Fitting a nanobody to a basic patch on a lipoprotein

How do you grip a surface where positive charges, histidines and small hydroxyl groups crowd around a little exposed hydrocarbon? Covering a polar group strips away its water, and a binder has to offer something in return. That is the problem at this site on a periplasmic or secreted lipoprotein, whose sequence here may be just one domain.

The target: MTKVPTLPYTKIVRALQRDGWTIVRQTGSHIRLQKHIGTEVLKLIVPAHRPVKRSTLAHILEQARLSPDRFLELL

The starting nanobody: QVQLVESGGGVVQAGGSLRLSCAASGSFVRLEEMAWYRQAPGNVRRLVAAIDVGSGSTNYEDSVRGRFTISRDNAENTVSLQMNSLKPEDTAIYYCNVLFQDLRTGGYDESWGQGTQVTVSS

Modelled complex:
Amino acid sequence: MTKVPTLPYTKIVRALQRDGWTIVRQTGSHIRLQKHIGTEVLKLIVPAHRPVKRSTLAHILEQARLSPDRFLELL
Amino acid sequence: QVQLVESGGGVVQAGGSLRLSCAASGSFVRLEEMAWYRQAPGNVRRLVAAIDVGSGSTNYEDSVRGRFTISRDNAENTVSLQMNSLKPEDTAIYYCNVLFQDLRTGGYDESWGQGTQVTVSS
């Protein structure tokens, strides 16, 4: 099972943008993103400070419907 | 799920003060950020102030810096916005926003209050 690393938020956001996510706003210490899939709008929130813990990144990837292996390819 | 109860809005003369309050309750692993937004007629909802629950770091829109103070009551999951030196341009519906880690999924989500009207008369 591929483990996700601890990463700075900027790399996580960049990988998500390569997967079709767009930043819709940043408020305080968090970045809000959206992705349109047909008529569905997916929403996601990424912490915008300090390295993002592996457990937090795992939850982000689940919400993004993005496998760890695919995410690592987008880095 | 997180429910938000807002209070403190109203009508005040220019130069006056108001204090908004918002209490968060419900099911969550933890609160991550509490914030106030505002929406004037015909405009988009915009950030006014935010506070990081863990660090206590604050962020303010430039137009309110020095006049508004966001603060959090550690014991009650309550965020307040002290608004001093109010101007007619501050007239808007003010919305409480909470970012939290969802207990069921472990992921992040947010909740919004219903909004409270602040009207600043000249």

All structures and changes in binding here are computed, not measured. Numbering runs sequentially along each chain rather than following an antibody scheme. Substitutions are always in the nanobody, and each trial is compared with the template, the best design so far.

Trial 1 makes N59V in CDR2 and Y108R in CDR3. The starting design has no reliable docked position, so neither old residue has known contacts. Probably a worse binder. The variant also fails to settle, leaving no contacts to explain the decline.

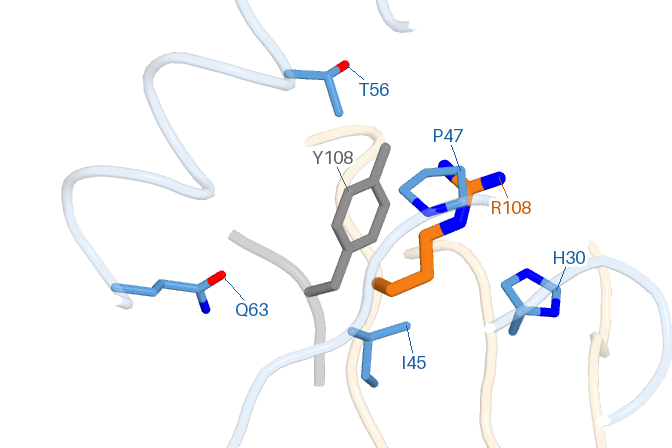
Y108R near target H30, I45 and P47, with the old side chain in gray, the new one in orange and target residues in blue. Here and below, any dashes link polar atoms that lie close in one sampled model; only those that persist from model to model count as bonds in the text.

Trial 2 tries L99F and G106Q, both in CDR3, again with no contacts to start from. The substitutions reduce predicted affinity for the target. The placement remains uncertain, and so does the cause.

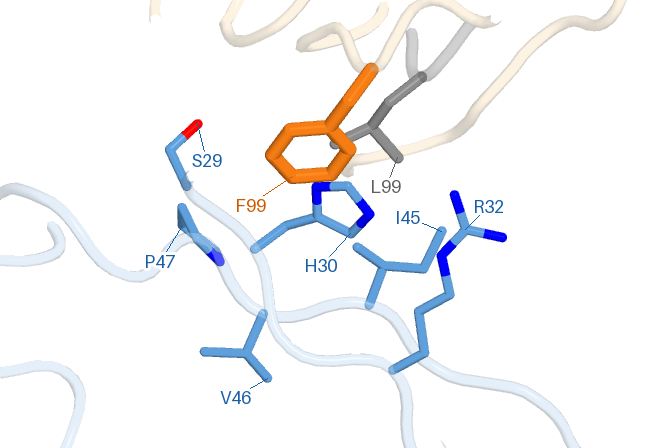
L99F with target H30, R32 and I45.

Trial 3 combines D52S in CDR2 with G106K and D109E in CDR3, none of which has an established partner. In silico, the variant's affinity is about on par with the template's. It still has no dependable binding position.

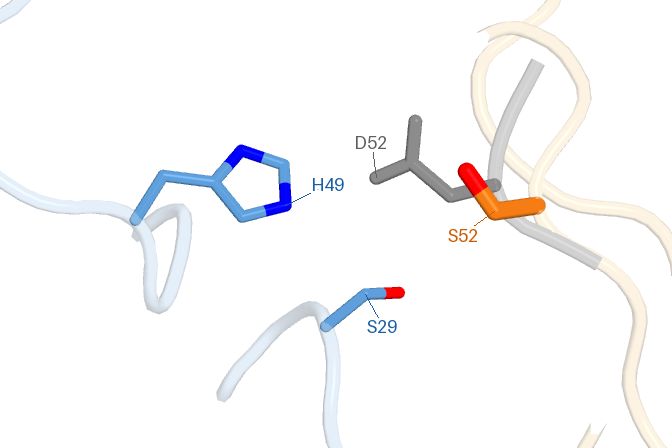
D52S with target S29 and H49.

Trial 4 makes E32S in CDR1, plus L99V and G106N, on the same unplaced design. From what the model says, the trio likely enhances binding, and it becomes the template. A defined interface appears. S32 hydrogen-bonds to target H30, and V99 rests against target H30 and I45. N106 hydrogen-bonds to target S55 and, through its backbone, to T56. Small polar partners and a compact hydrophobe plausibly suit this mixed surface, though the credit cannot be divided.

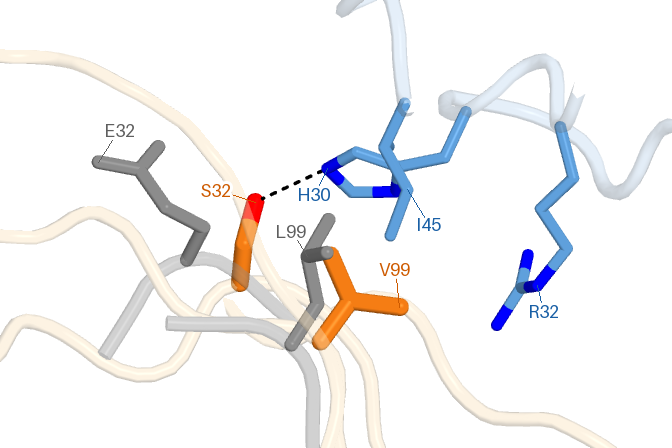
L99V and E32S with target H30, R32 and I45.

Trial 5 makes Y108N and D109H. Y108 lies across target H30, I45, P47 and T56, while D109 only grazes I45. For the binder carrying both, predicted association is disfavored relative to the template. N108 keeps only I45, and H109 skims I45 and Q63. Losing the broad aromatic cover is the likelier cause.

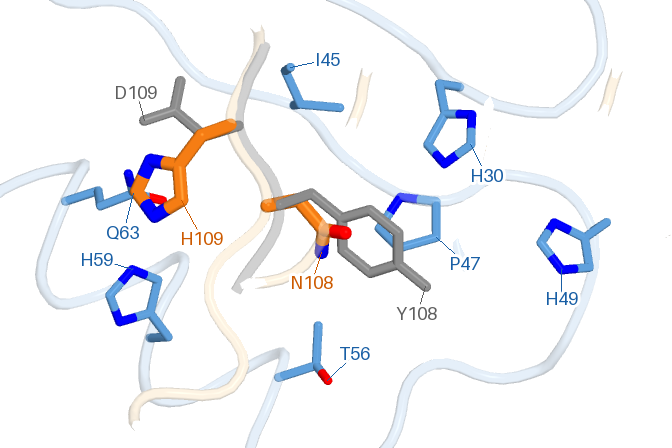
Y108N and D109H with target H30, I45, P47, T56 and Q63.

Trial 6 pairs F28G in CDR1 with D52E. F28 has no lasting target contact, and D52 hydrogen-bonds to target S29. Probably a better binder, and both substitutions carry forward. G28 makes no regular contact either, but E52 bonds to both the side chain and backbone of S29, while nanobody E33 loses a hydrogen bond to target H30. Glutamate's extra reach may help, although a changed CDR1 shape could also contribute.

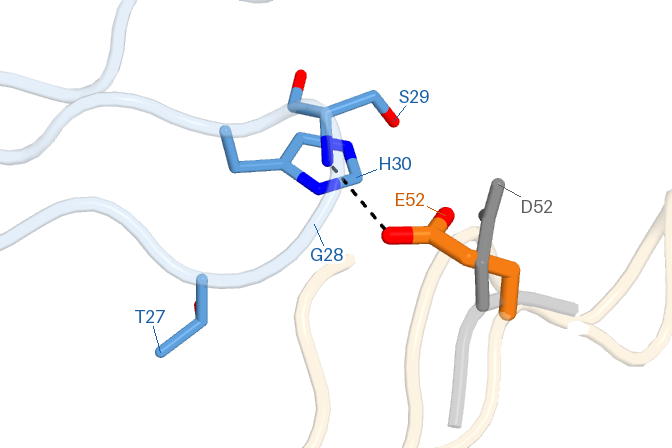
D52E with target T27, G28, S29 and H30.

Trial 7 tests V99L alone, where valine sits against target H30 and I45. The substitution is about neutral for predicted affinity, so valine stays. Leucine covers the same residues. Around target R25, nanobody E33 gains a salt bridge and L47 replaces Y37 as the packing partner. Meanwhile, the S32 bond to target H30 and the E52 bond to the S29 backbone disappear. Either aliphatic side chain seems to fit.

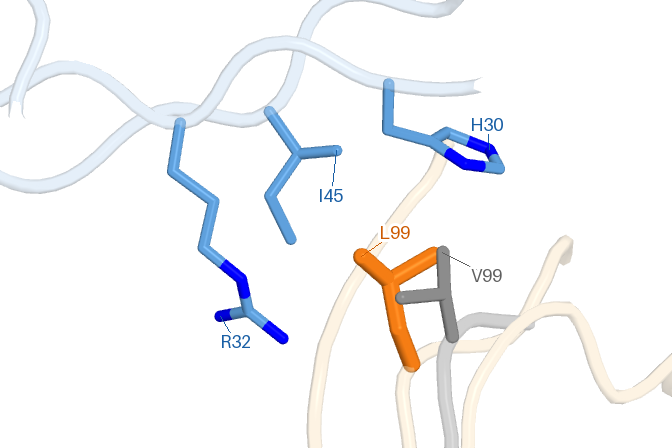
V99L with target H30, R32 and I45.

Trial 8 combines E52D, V99L and N106G. E52 holds target S29, V99 covers H30 and I45, and N106 engages S55 and T56. In silico, affinity falls far below the template's. D52 misses the S29 backbone, G106 keeps only the backbone bond to T56, and nanobody T105 leaves target H59. The other shifts echo trial 7. Since V99L alone is neutral, suspicion falls on the shortened side chains at 52 and 106.

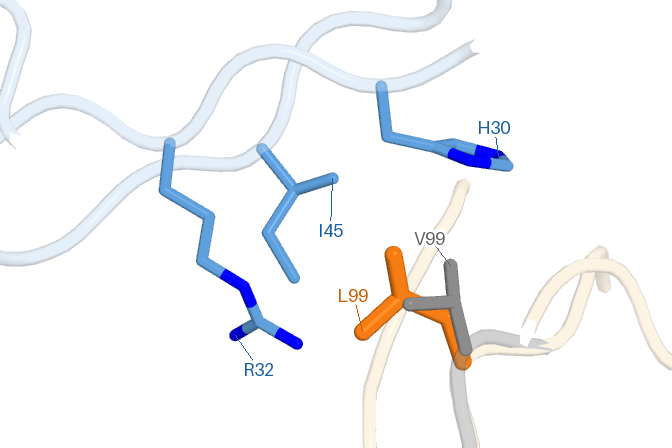
V99L with target H30, R32 and I45.

Trial 9 makes T105V and D109S in CDR3. T105 leans on target H59, and D109 brushes I45. From what the model says, the pair likely diminishes binding. Both contacts survive, although nanobody E52 loses its bond to the S29 backbone. Removing an acid near a basic target might cost something, but the contacts offer no clear explanation.

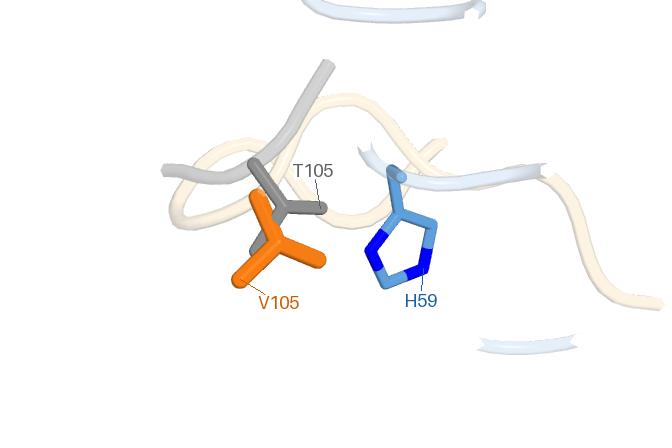
T105V with target H59.

Trial 10 brings together E52Q, N97E and T105S. E52 bonds to target S29, N97 in CDR3 bonds to R32, and T105 touches H59. For this binder, the computed association is less favorable than the template's. Q52 loses the S29 backbone bond, S105 stays against H59, and E97 forms a salt bridge with R32. Nanobody E33 also regains its bond to target H30. The new ion pair apparently cannot carry the combination.

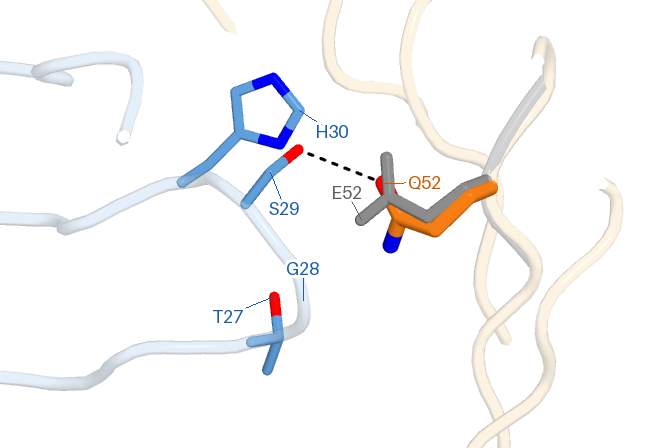
E52Q with target T27, G28, S29 and H30.

Trial 11 makes S32L and, in CDR3, Q101H. S32 hydrogen-bonds to target H30, and Q101 just reaches T56. Probably a better binder, so this is the new template. L32 only skims target S29 and H30, and H101 has no persistent partner. Nanobody E33, however, now forms a salt bridge with target R25 and packs against H30. L47 takes over from Y37 at R25, Y108 leaves H30, and E52 loses the S29 backbone. The benefit may lie in this reseating, though trial 7 gains the same R25 bridge without improving.

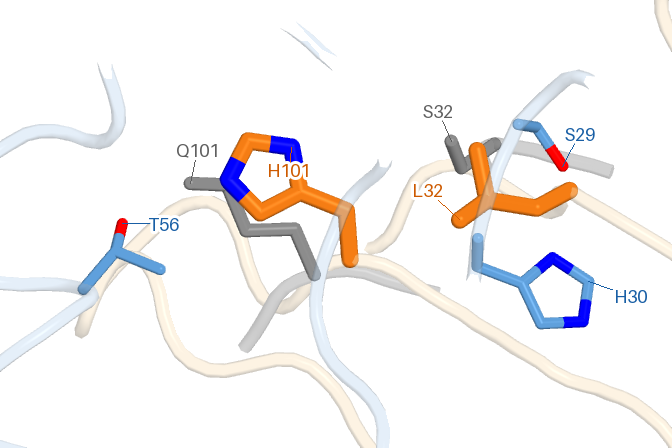
S32L and Q101H with target S29, H30 and T56.

Trial 12 tries N106T and D109A. N106 bonds to target S55 and T56, while D109 lightly touches I45 and Q63. The substitutions lower predicted affinity. T106 keeps both partners and adds packing and a backbone bond at S55, while A109 grazes only I45. The richer contacts do not explain the decline. Every losing trial that changes D109 removes its charge, but never in isolation.

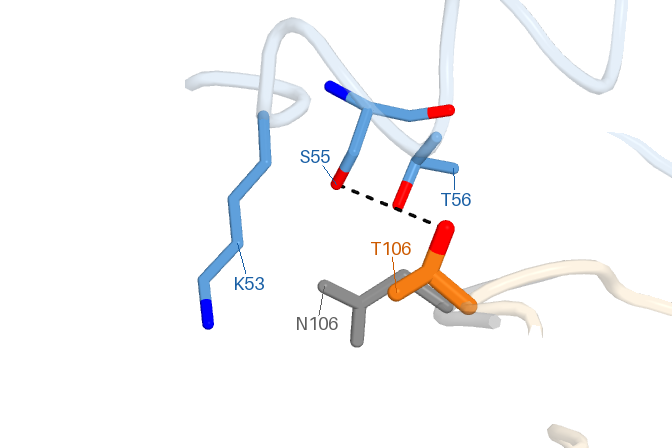
N106T with target K53, S55 and T56.

Trial 13 makes N106K and G107K. N106 holds target S55 and T56, and G107 sits at the edge of H59. In silico, the variant's affinity drops sharply relative to the template. K106 loses both hydrogen bonds and merely brushes H59, K107 lies against Q63, and nanobody Y108 loses a hydrogen bond to target H49. Long cationic side chains near target K53 probably add repulsion while displacing the loop.

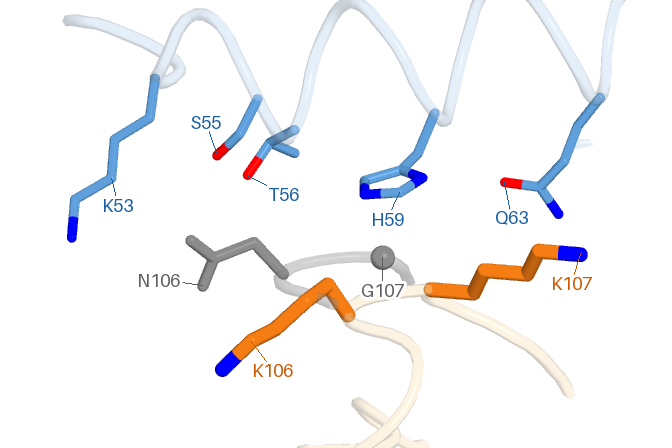
N106K and G107K with target K53, S55, T56, H59 and Q63.

Trial 14 pairs E52T with E110S in CDR3. In this template, E52 bonds to the backbone of target G28, while E110 forms a salt bridge with R32 and rests on I45. From what the model says, the pair likely diminishes binding severely. The nanobody no longer docks reliably. Removing both acids probably releases separate anchors, though their individual importance is unresolved.

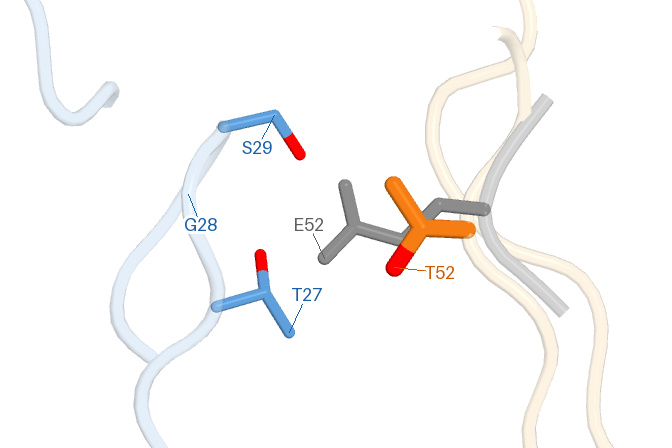
E52T with target T27, G28 and S29.

Trial 15 tests L32S alone, replacing a leucine that lightly touches target S29 and H30. With serine, predicted association is disfavored relative to the template. S32 bonds to and packs against H30. Nanobody E33 gives up packing on H30 but gains a salt bridge with R32, and Y108 trades its H49 bond for contact with H30. Leucine is thus preferred here, perhaps for how it positions its neighbors, and it likely contributed in trial 11.

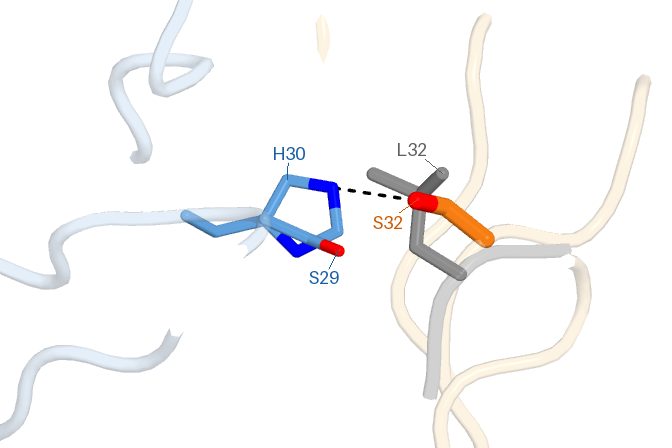
L32S with target S29 and H30.

Trial 16 makes H101E, at a histidine with no consistent target contact. Probably a better binder, and it becomes the template. E101 only just reaches target K53, but nanobody N106 now packs against K53 and T56, and L32 settles onto S29. Attraction to the lysine may draw CDR3 closer even without a salt bridge.

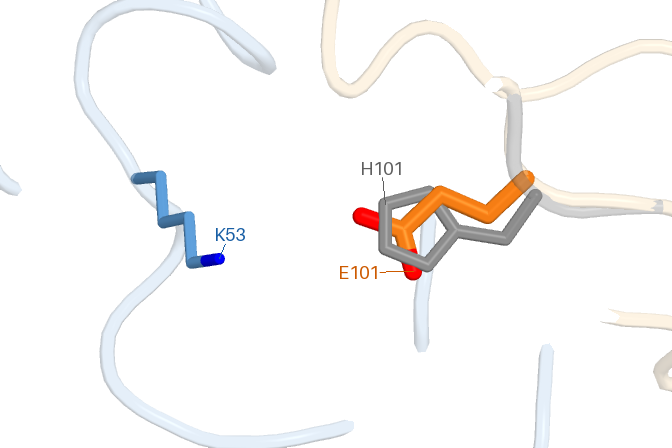
H101E with target K53.

Trial 17 tests N97D, where asparagine hydrogen-bonds to target R32. The substitution reduces predicted affinity for the target. D97 forms a salt bridge with R32, while nanobody Y108 loses its bond to H49. As with glutamate in trial 10, an acid here brings no overall gain. Nanobody E110 already pairs with R32, so another carboxylate may not repay the cost of shedding its water.

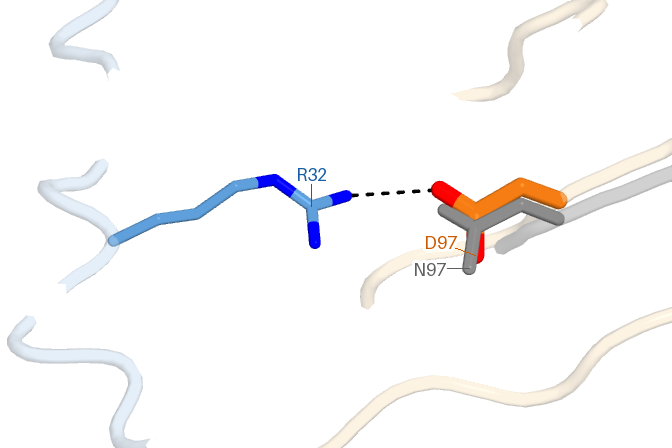
N97D with target R32.

The best design comes from trial 16 and differs from the start by F28G, E32L, D52E, L99V, Q101E and G106N. It has a confidently modelled interface and far better predicted binding.

Its sequence: QVQLVESGGGVVQAGGSLRLSCAASGSGVRLLEMAWYRQAPGNVRRLVAAIEVGSGSTNYEDSVRGRFTISRDNAENTVSLQMNSLKPEDTAIYYCNVVFEDLRTNGYDESWGQGTQVTVSS

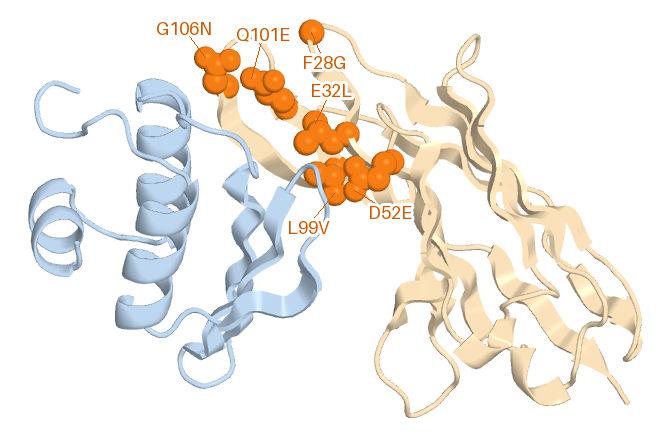
The final complex, with the target in pale blue, the nanobody in pale orange and side chains that differ from the start as orange spheres.

For this target, the predictions favor well-placed acids around a small hydrophobic center. Nanobody E33 pairs with target R25, supported by framework Y37 and L47. E110 pairs with R32, E52 hydrogen-bonds to T27 and S29, and E101 sits near K53. In the center, an aliphatic residue at 99 covers target H30 and I45, while Y108 spans I45, P47 and T56 and bonds to H49. Leucine is favored over serine at 32, beside target S29. Neutral amides suit position 97, facing R32, and position 106, facing S55 and T56.

The predictions disfavor an acid at 97. They also disfavor combinations that put lysines at 106 and 107, remove the ring at 108, or strip the acids from 52 and 110. An added hydrogen bond or salt bridge is no guarantee of better predicted binding, so judge each one alongside what happens to its neighbors.